The target was a MarR family transcriptional regulator from Eubacteriales, possibly a single domain of it.

Target sequence: MKNIGKMIHVIDVKLKRKIDRLADEYNLTLIQFIAMEHIFIASKKGDVFQRDLEAALDVRRSTISNVLGILENKGYIRRESVVCDARLKKLVLTSAGESTFIEFEQRLAQDEAQDFQVFTDDEMETLLRLLKRLSETIK

Starting nanobody sequence (numbered sequentially, like the target): QVQLQESGGGLVQAGGSLRLSCAASGSKISNAIVGWYRQAPGKQREFVAISLPRRDYYAGSVKGRFTISRDNAKNTVYLQMNSLEPEDTAVYYCNVYSEPDDYWGQGTQVTVSA

This is the structural model for those sequences.
Amino acid sequence: MKNIGKMIHVIDVKLKRKIDRLADEYNLTLIQFIAMEHIFIASKKGDVFQRDLEAALDVRRSTISNVLGILENKGYIRRESVVCDARLKKLVLTSAGESTFIEFEQRLAQDEAQDFQVFTDDEMETLLRLLKRLSETIK
Amino acid sequence: QVQLQESGGGLVQAGGSLRLSCAASGSKISNAIVGWYRQAPGKQREFVAISLPRRDYYAGSVKGRFTISRDNAKNTVYLQMNSLEPEDTAVYYCNVYSEPDDYWGQGTQVTVSA
Repeated sequence: MKNIGKMIHVIDVKLKRKIDRLADEYNLTLIQFIAMEHIFIASKKGDVFQRDLEAALDVRRSTISNVLGILENKGYIRRESVVCDARLKKLVLTSAGESTFIEFEQRLAQDEAQDFQVFTDDEMETLLRLLKRLSETIK
Repeated sequence: QVQLQESGGGLVQAGGSLRLSCAASGSKISNAIVGWYRQAPGKQREFVAISLPRRDYYAGSVKGRFTISRDNAKNTVYLQMNSLEPEDTAVYYCNVYSEPDDYWGQGTQVTVSA
């Protein structure tokens, strides 16, 4: 029988490629959209700083600085300096950034829904339950 | 306009469970960003859970105990709350993000007794 781990890997690669193609329509990369997502979510808790994204995305400072620079140049985020430390910059999504992120999420969700039409609703519920169980078990 | 009605709150003993519901009208929530927030007396409203079309996020204090979900056919968002603690006592608010505005319900009281 087929190796389940290999099957998951193949599916993941295919899904990532589809996401990359959709992100290209916005002249953005997947990591840039992921950064916007984290800024959107973290802003619900309070002020968001670059260090928070470095930790969340598990990337080097230079990588996240480049990502944020591109997003700022495109008008999707703003950086606001903190009075007591000019190196510490609060990150904020602009209205254009929020709109772009939300549209991307909605289009990706629609595309994924089409991919998963091979399953009934009951099959999808079962699949999600089994994948969650596996995810919680693997260390 | 989006209108939200929460229900399912109440009094429960520590260790118990509740399921909150948020019925939405005026817009479909199938691809919306939806969430739950809570406010204890004398405190600021705090994040509990948020559901994007593809991913769910939780506050650290509720992760593993609370589960956000949605039923698109009923246009309803849920919050399943398990292993409740007295610290979970608050008014719980449903939220639907529809740029440029967030829409909020009126809240439902959850009280967890020791």

All structures and binding effects described here, however plausible, were computed rather than measured.

The first mutant carried E99V in the binder's CDR3, where the glutamate had hydrogen-bonded to target S99. With E99V, the binder was expected to bind more tightly. The valine lay against target S99 and I102, suggesting that nonpolar contact was worth more here than the hydrogen bond. This mutant became the baseline.

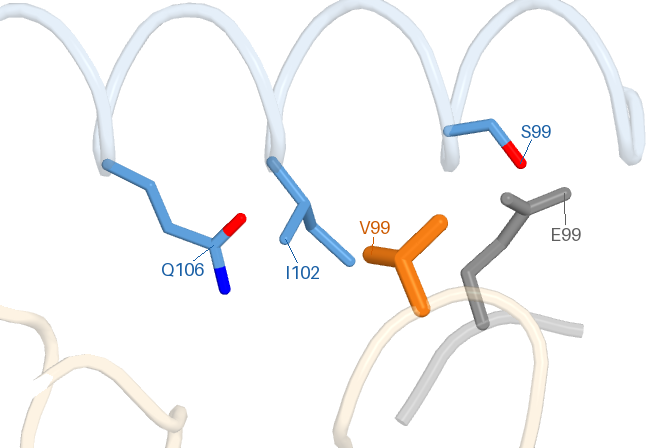
E99V near target S99, I102 and Q106, with the old binder laid onto the new pose (old side chain gray, new one orange, target residues blue). These views use one predicted model apiece and draw its polar contacts as dashes; the discussion ignores those that don't recur across predictions.

Y97R, also in CDR3, replaced a tyrosine that hydrogen-bonded to target E98 and rested on I102. Relative to the baseline, it probably bound about the same. The arginine formed a salt bridge with E98 and kept the I102 contact, apparently trading one polar interaction for another of similar value. The tyrosine was retained.

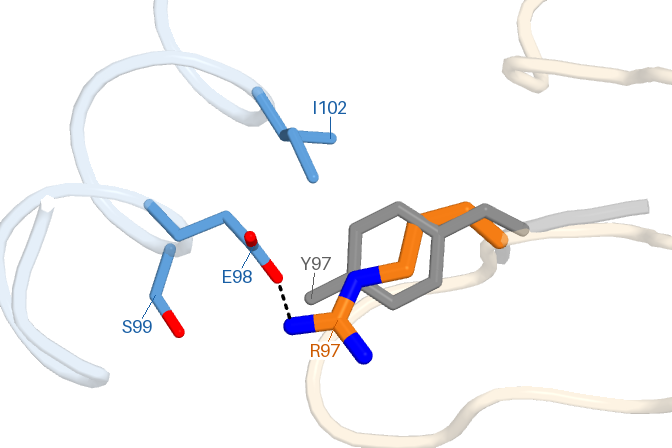
Y97R with target E98, S99 and I102.

In CDR2, I50Y altered an isoleucine that only grazed target F40, I41 and K44. Introducing it sharply lowered the predicted affinity, and it was discarded. The tyrosine pressed against F40 and K44, while binder L52 lost contact with target I41. The ring may have gained its contacts by disturbing the neighbouring fit.

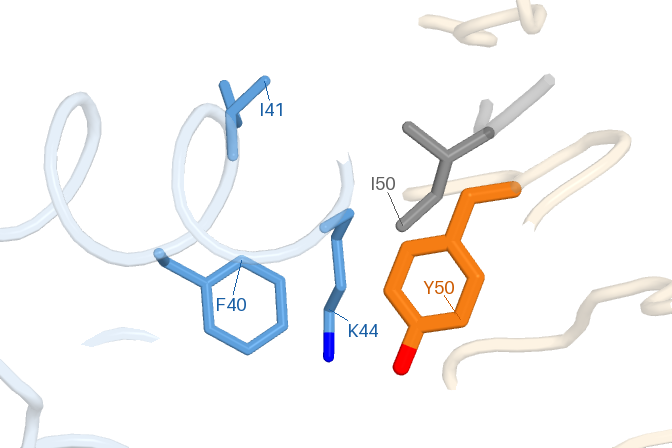
I50Y with target F40, I41 and K44.

S30P changed a CDR1 serine with no consistent target contact. It was expected to leave binding essentially as it was. The proline likewise stayed clear of the target, which probably explains the indifference, and it was not adopted.

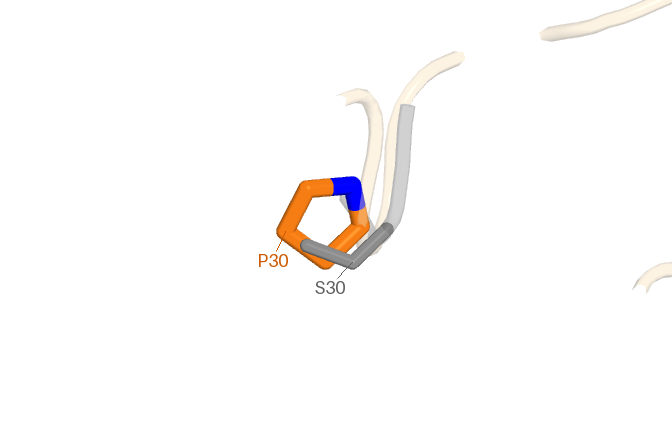
S30P, with no target residue close enough to be drawn.

N31D modified the adjacent asparagine, whose backbone hydrogen-bonded to target Q106. Predicted engagement of the target persisted largely unchanged. The aspartate preserved the bond, as is reasonable for an interaction made by the main chain, and the asparagine was kept.

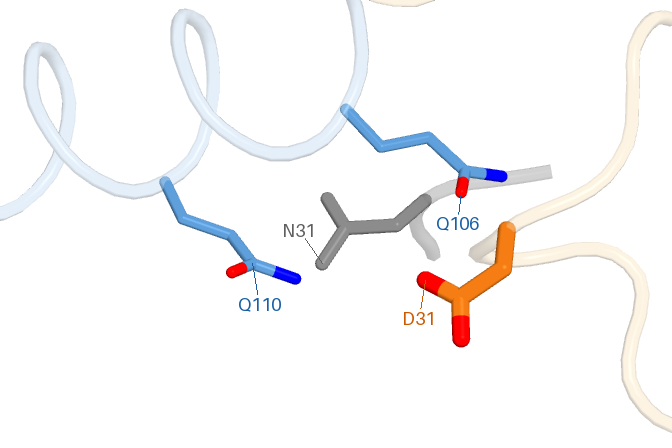
N31D with target Q106 and Q110.

I50W returned to the isoleucine that lightly touched target F40, I41 and K44. With this mutation, the binder was expected to bind less tightly, so I50 remained. The tryptophan lay against I41 and K44. Both aromatic replacements had now fared badly, suggesting a preference for a compact side chain, although the contacts did not explain why the larger ring cost less.

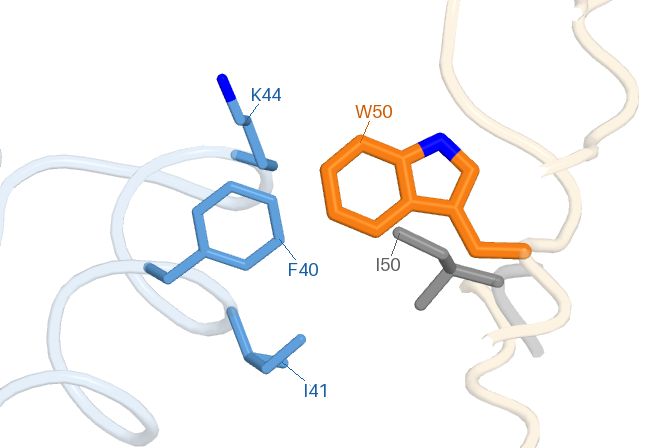
I50W with target F40, I41 and K44.

Y97L removed the tyrosine that touched target E98 and I102 and hydrogen-bonded to the former. Relative to the baseline, this mutant probably bound about equally well, and it was not carried forward. The leucine gave up E98 but contacted F40 and I102, so added nonpolar packing may have offset the lost bond.

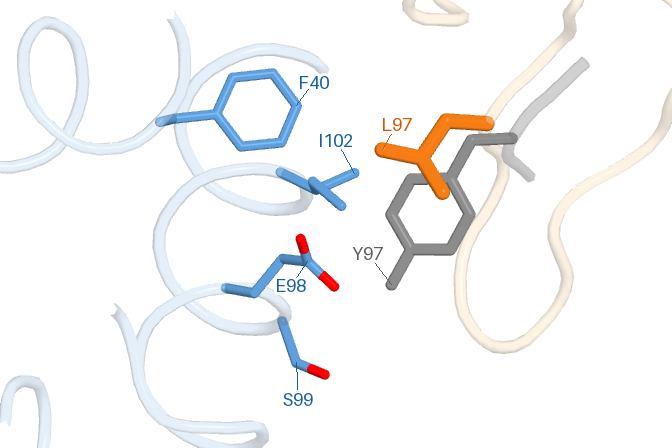
Y97L with target F40, E98, S99 and I102.

L52D+Y57V changed two CDR2 residues. The leucine had rested on target I41 and F101, while the tyrosine touched I41 and hydrogen-bonded to E37. Introducing the pair greatly lowered the predicted affinity, and it was rejected. No reliable pose emerged. A carboxylate beside a nonpolar patch and the loss of the tyrosine's bond were both plausible causes, but could not be separated.

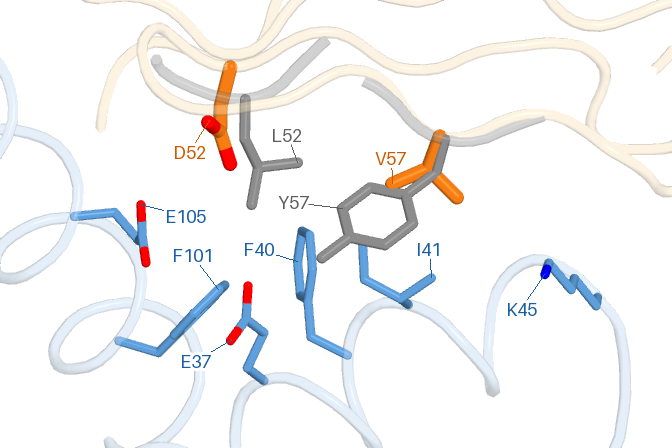
L52D+Y57V laid onto the earlier design's pose, with target E37, F40, I41, K45, F101 and E105.

R55Y replaced a CDR2 arginine that made only marginal contact with target E37 in the baseline. It was expected to leave binding much as it was. The tyrosine also just brushed E37, suggesting that this position contributed little, and the arginine stayed.

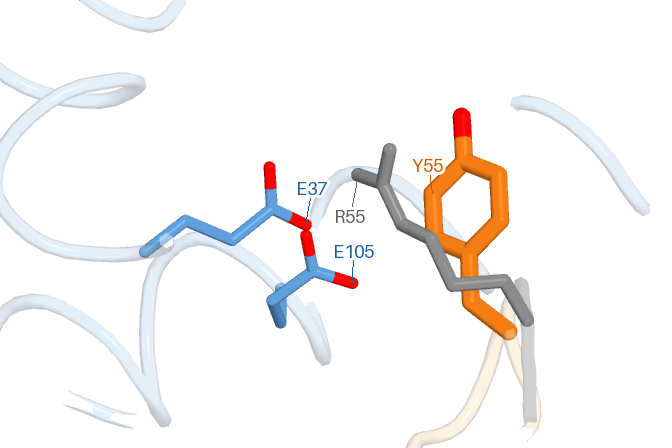
R55Y with target E37 and E105.

P53V+R54Y altered the middle of CDR2. The proline had touched target Q106, and the arginine had formed salt bridges with E105 and E112 while lying against L108 and A109. Predicted engagement of the target intensified, and the double mutant became the baseline. V53 contacted L108 and A109 and made a backbone hydrogen bond to E105, while Y54 settled against I19 and L108. Unlike proline, valine has a backbone NH to donate, and this, together with the nonpolar packing, may have outweighed the lost salt bridges. Neither mutation was tested alone. Elsewhere, binder Y97 lost its hydrogen bond to target E98.

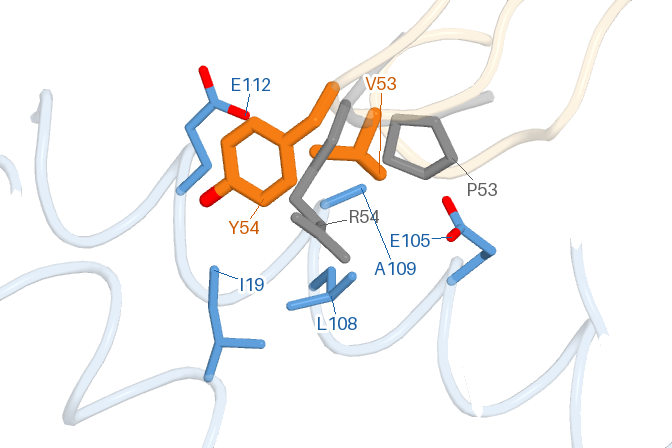
P53V+R54Y near target I19, E105, L108, A109 and E112, with the old binder laid onto the new pose.

A59L enlarged a CDR2 alanine that had no persistent target contact. With A59L, the binder was expected to bind about as tightly as before. The leucine scarcely reached target K45, probably too peripheral a contact to matter, and was not retained.

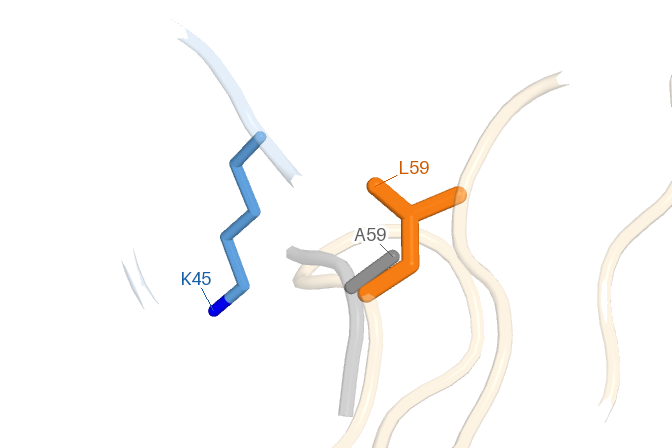
A59L with target K45.

L52Y replaced the leucine now nestled against target E37, F101 and E105. Relative to the baseline, it probably bound far worse, and it was dropped. The mutant could not be placed on the target with confidence. Together with the earlier mutant containing L52D, this suggested that the site favored a medium-sized aliphatic residue.

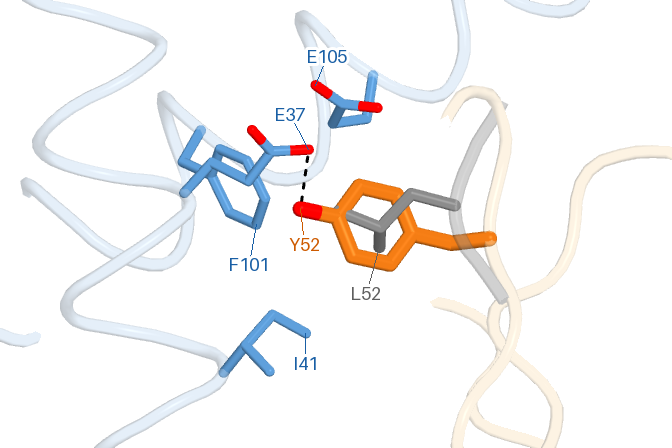
L52Y with target E37, I41, F101 and E105.

Y97R was then tested on the current baseline, in which the tyrosine lay against target F40 and K44. Introducing it raised the predicted affinity, and this mutant became the baseline. The arginine formed a salt bridge with target E98 and touched I102, despite the nearby positive charge of K44. Binder V99 also gained contact with I102 and a backbone hydrogen bond to Q106. The same mutation had earlier been neutral, perhaps because it then replaced an existing bond to E98, whereas here it restored a missing one.

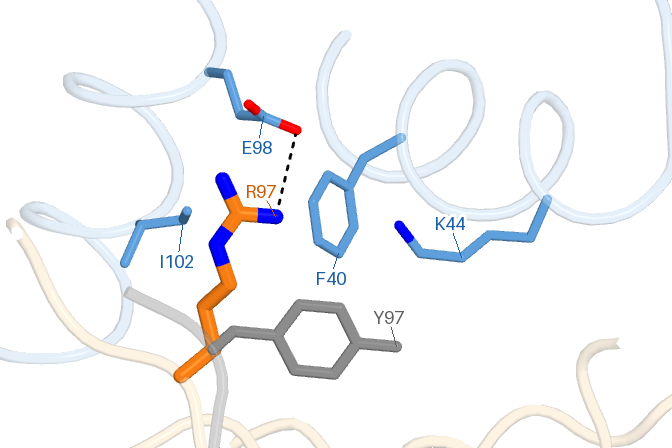
Y97R with target F40, K44, E98 and I102.

S30P was also revisited, with the serine now skimming target A109. It was expected to leave binding about the same. The proline made similarly faint contact, consistent with a position at the rim of the interface, and the serine was kept.

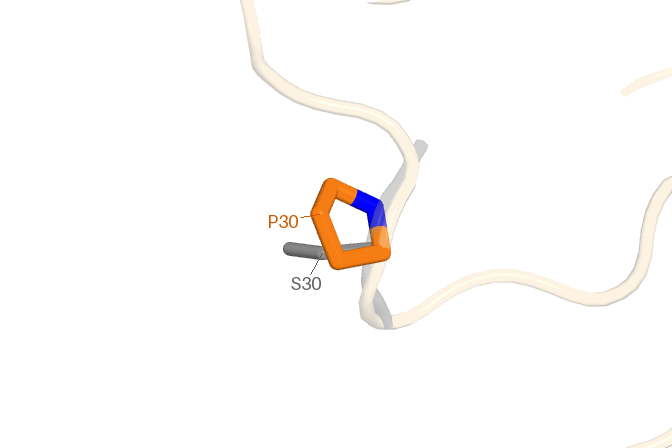
S30P, with no target residue near enough to be shown.

N31L+R97Y replaced the asparagine touching target Q110 and the arginine that paired with E98 and contacted I102. Predicted engagement of the target waned, and the baseline stood. L31 touched A109 and Q110, while Y97 returned to F40 and K44. The salt bridge disappeared, as did the backbone bond from binder V99 to target Q106. Undoing the favorable Y97R mutation probably contributed, but the effect of N31L was not isolated.

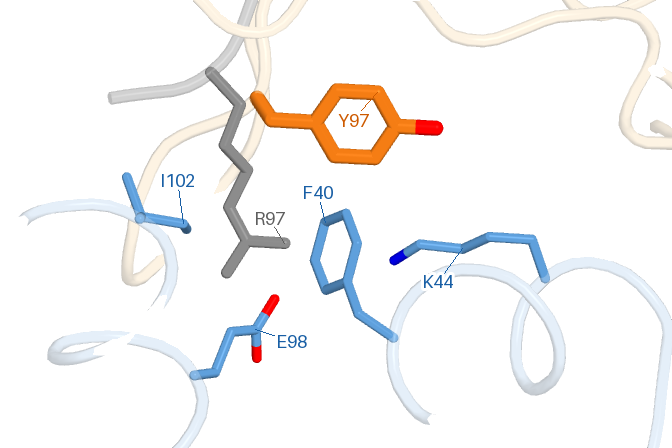
R97Y with target F40, K44, E98 and I102.

Y57K+A59W changed the tyrosine that hydrogen-bonded to target E37 and lay against H38 and I41, along with the alanine that grazed K45. With this pair, the binder was expected to bind much less tightly, and it was set aside. No dependable pose was obtained. Lysine might have paired with E37 but lacked the ring's broad packing surface, and tryptophan may have crowded K45. Either mutation could have been responsible.

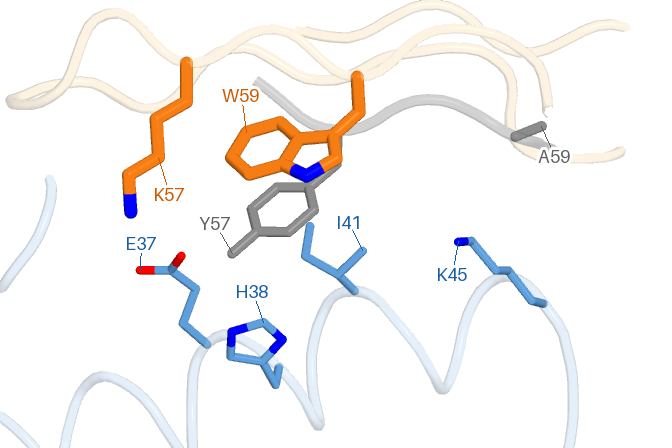
Y57K+A59W laid onto the earlier design's pose, with target E37, H38, I41 and K45.

The best design overall therefore carried P53V+R54Y+Y97R+E99V. It had a confidently modelled interface and was predicted to bind far better than the starting nanobody.

Final sequence: QVQLQESGGGLVQAGGSLRLSCAASGSKISNAIVGWYRQAPGKQREFVAISLVYRDYYAGSVKGRFTISRDNAKNTVYLQMNSLEPEDTAVYYCNVRSVPDDYWGQGTQVTVSA

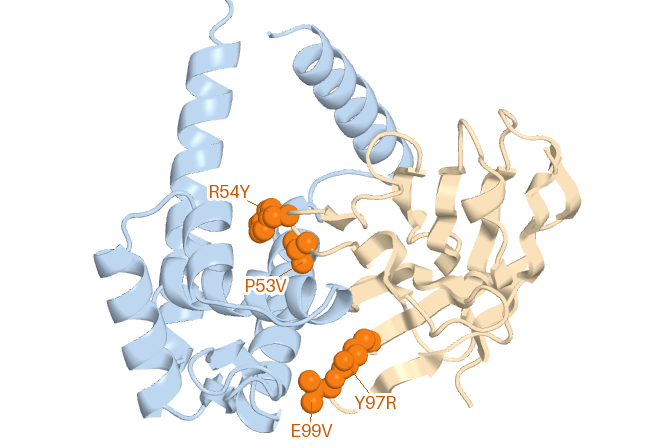
The final complex, with the target in pale blue, the binder in pale orange and the side chains that differ from the start as orange spheres.

Taken together, the predictions favored a binder that covered the nonpolar faces of the target's helices through CDR2 and CDR3, supported by a few polar bonds. In CDR2, they favored aliphatic residues at position 50, against target I41 and K44, and at position 52, against F101. Binder V53 and Y54 were favored as a pair, supplying a backbone bond to target E105 and packing around I19, L108 and A109. Binder Y57 bonded to target E37 and covered H38 and I41, although its importance was only probed in double mutants. In CDR3, the predictions favored valine over glutamate at position 99, beside target I102, and, once V53 and Y54 were present, arginine at position 97 to pair with target E98.

The mutations tried singly at binder positions 30, 31, 55 and 59 made little predicted difference. The predictions argued against aromatic rings at positions 50 and 52, and against the combinations that removed Y57.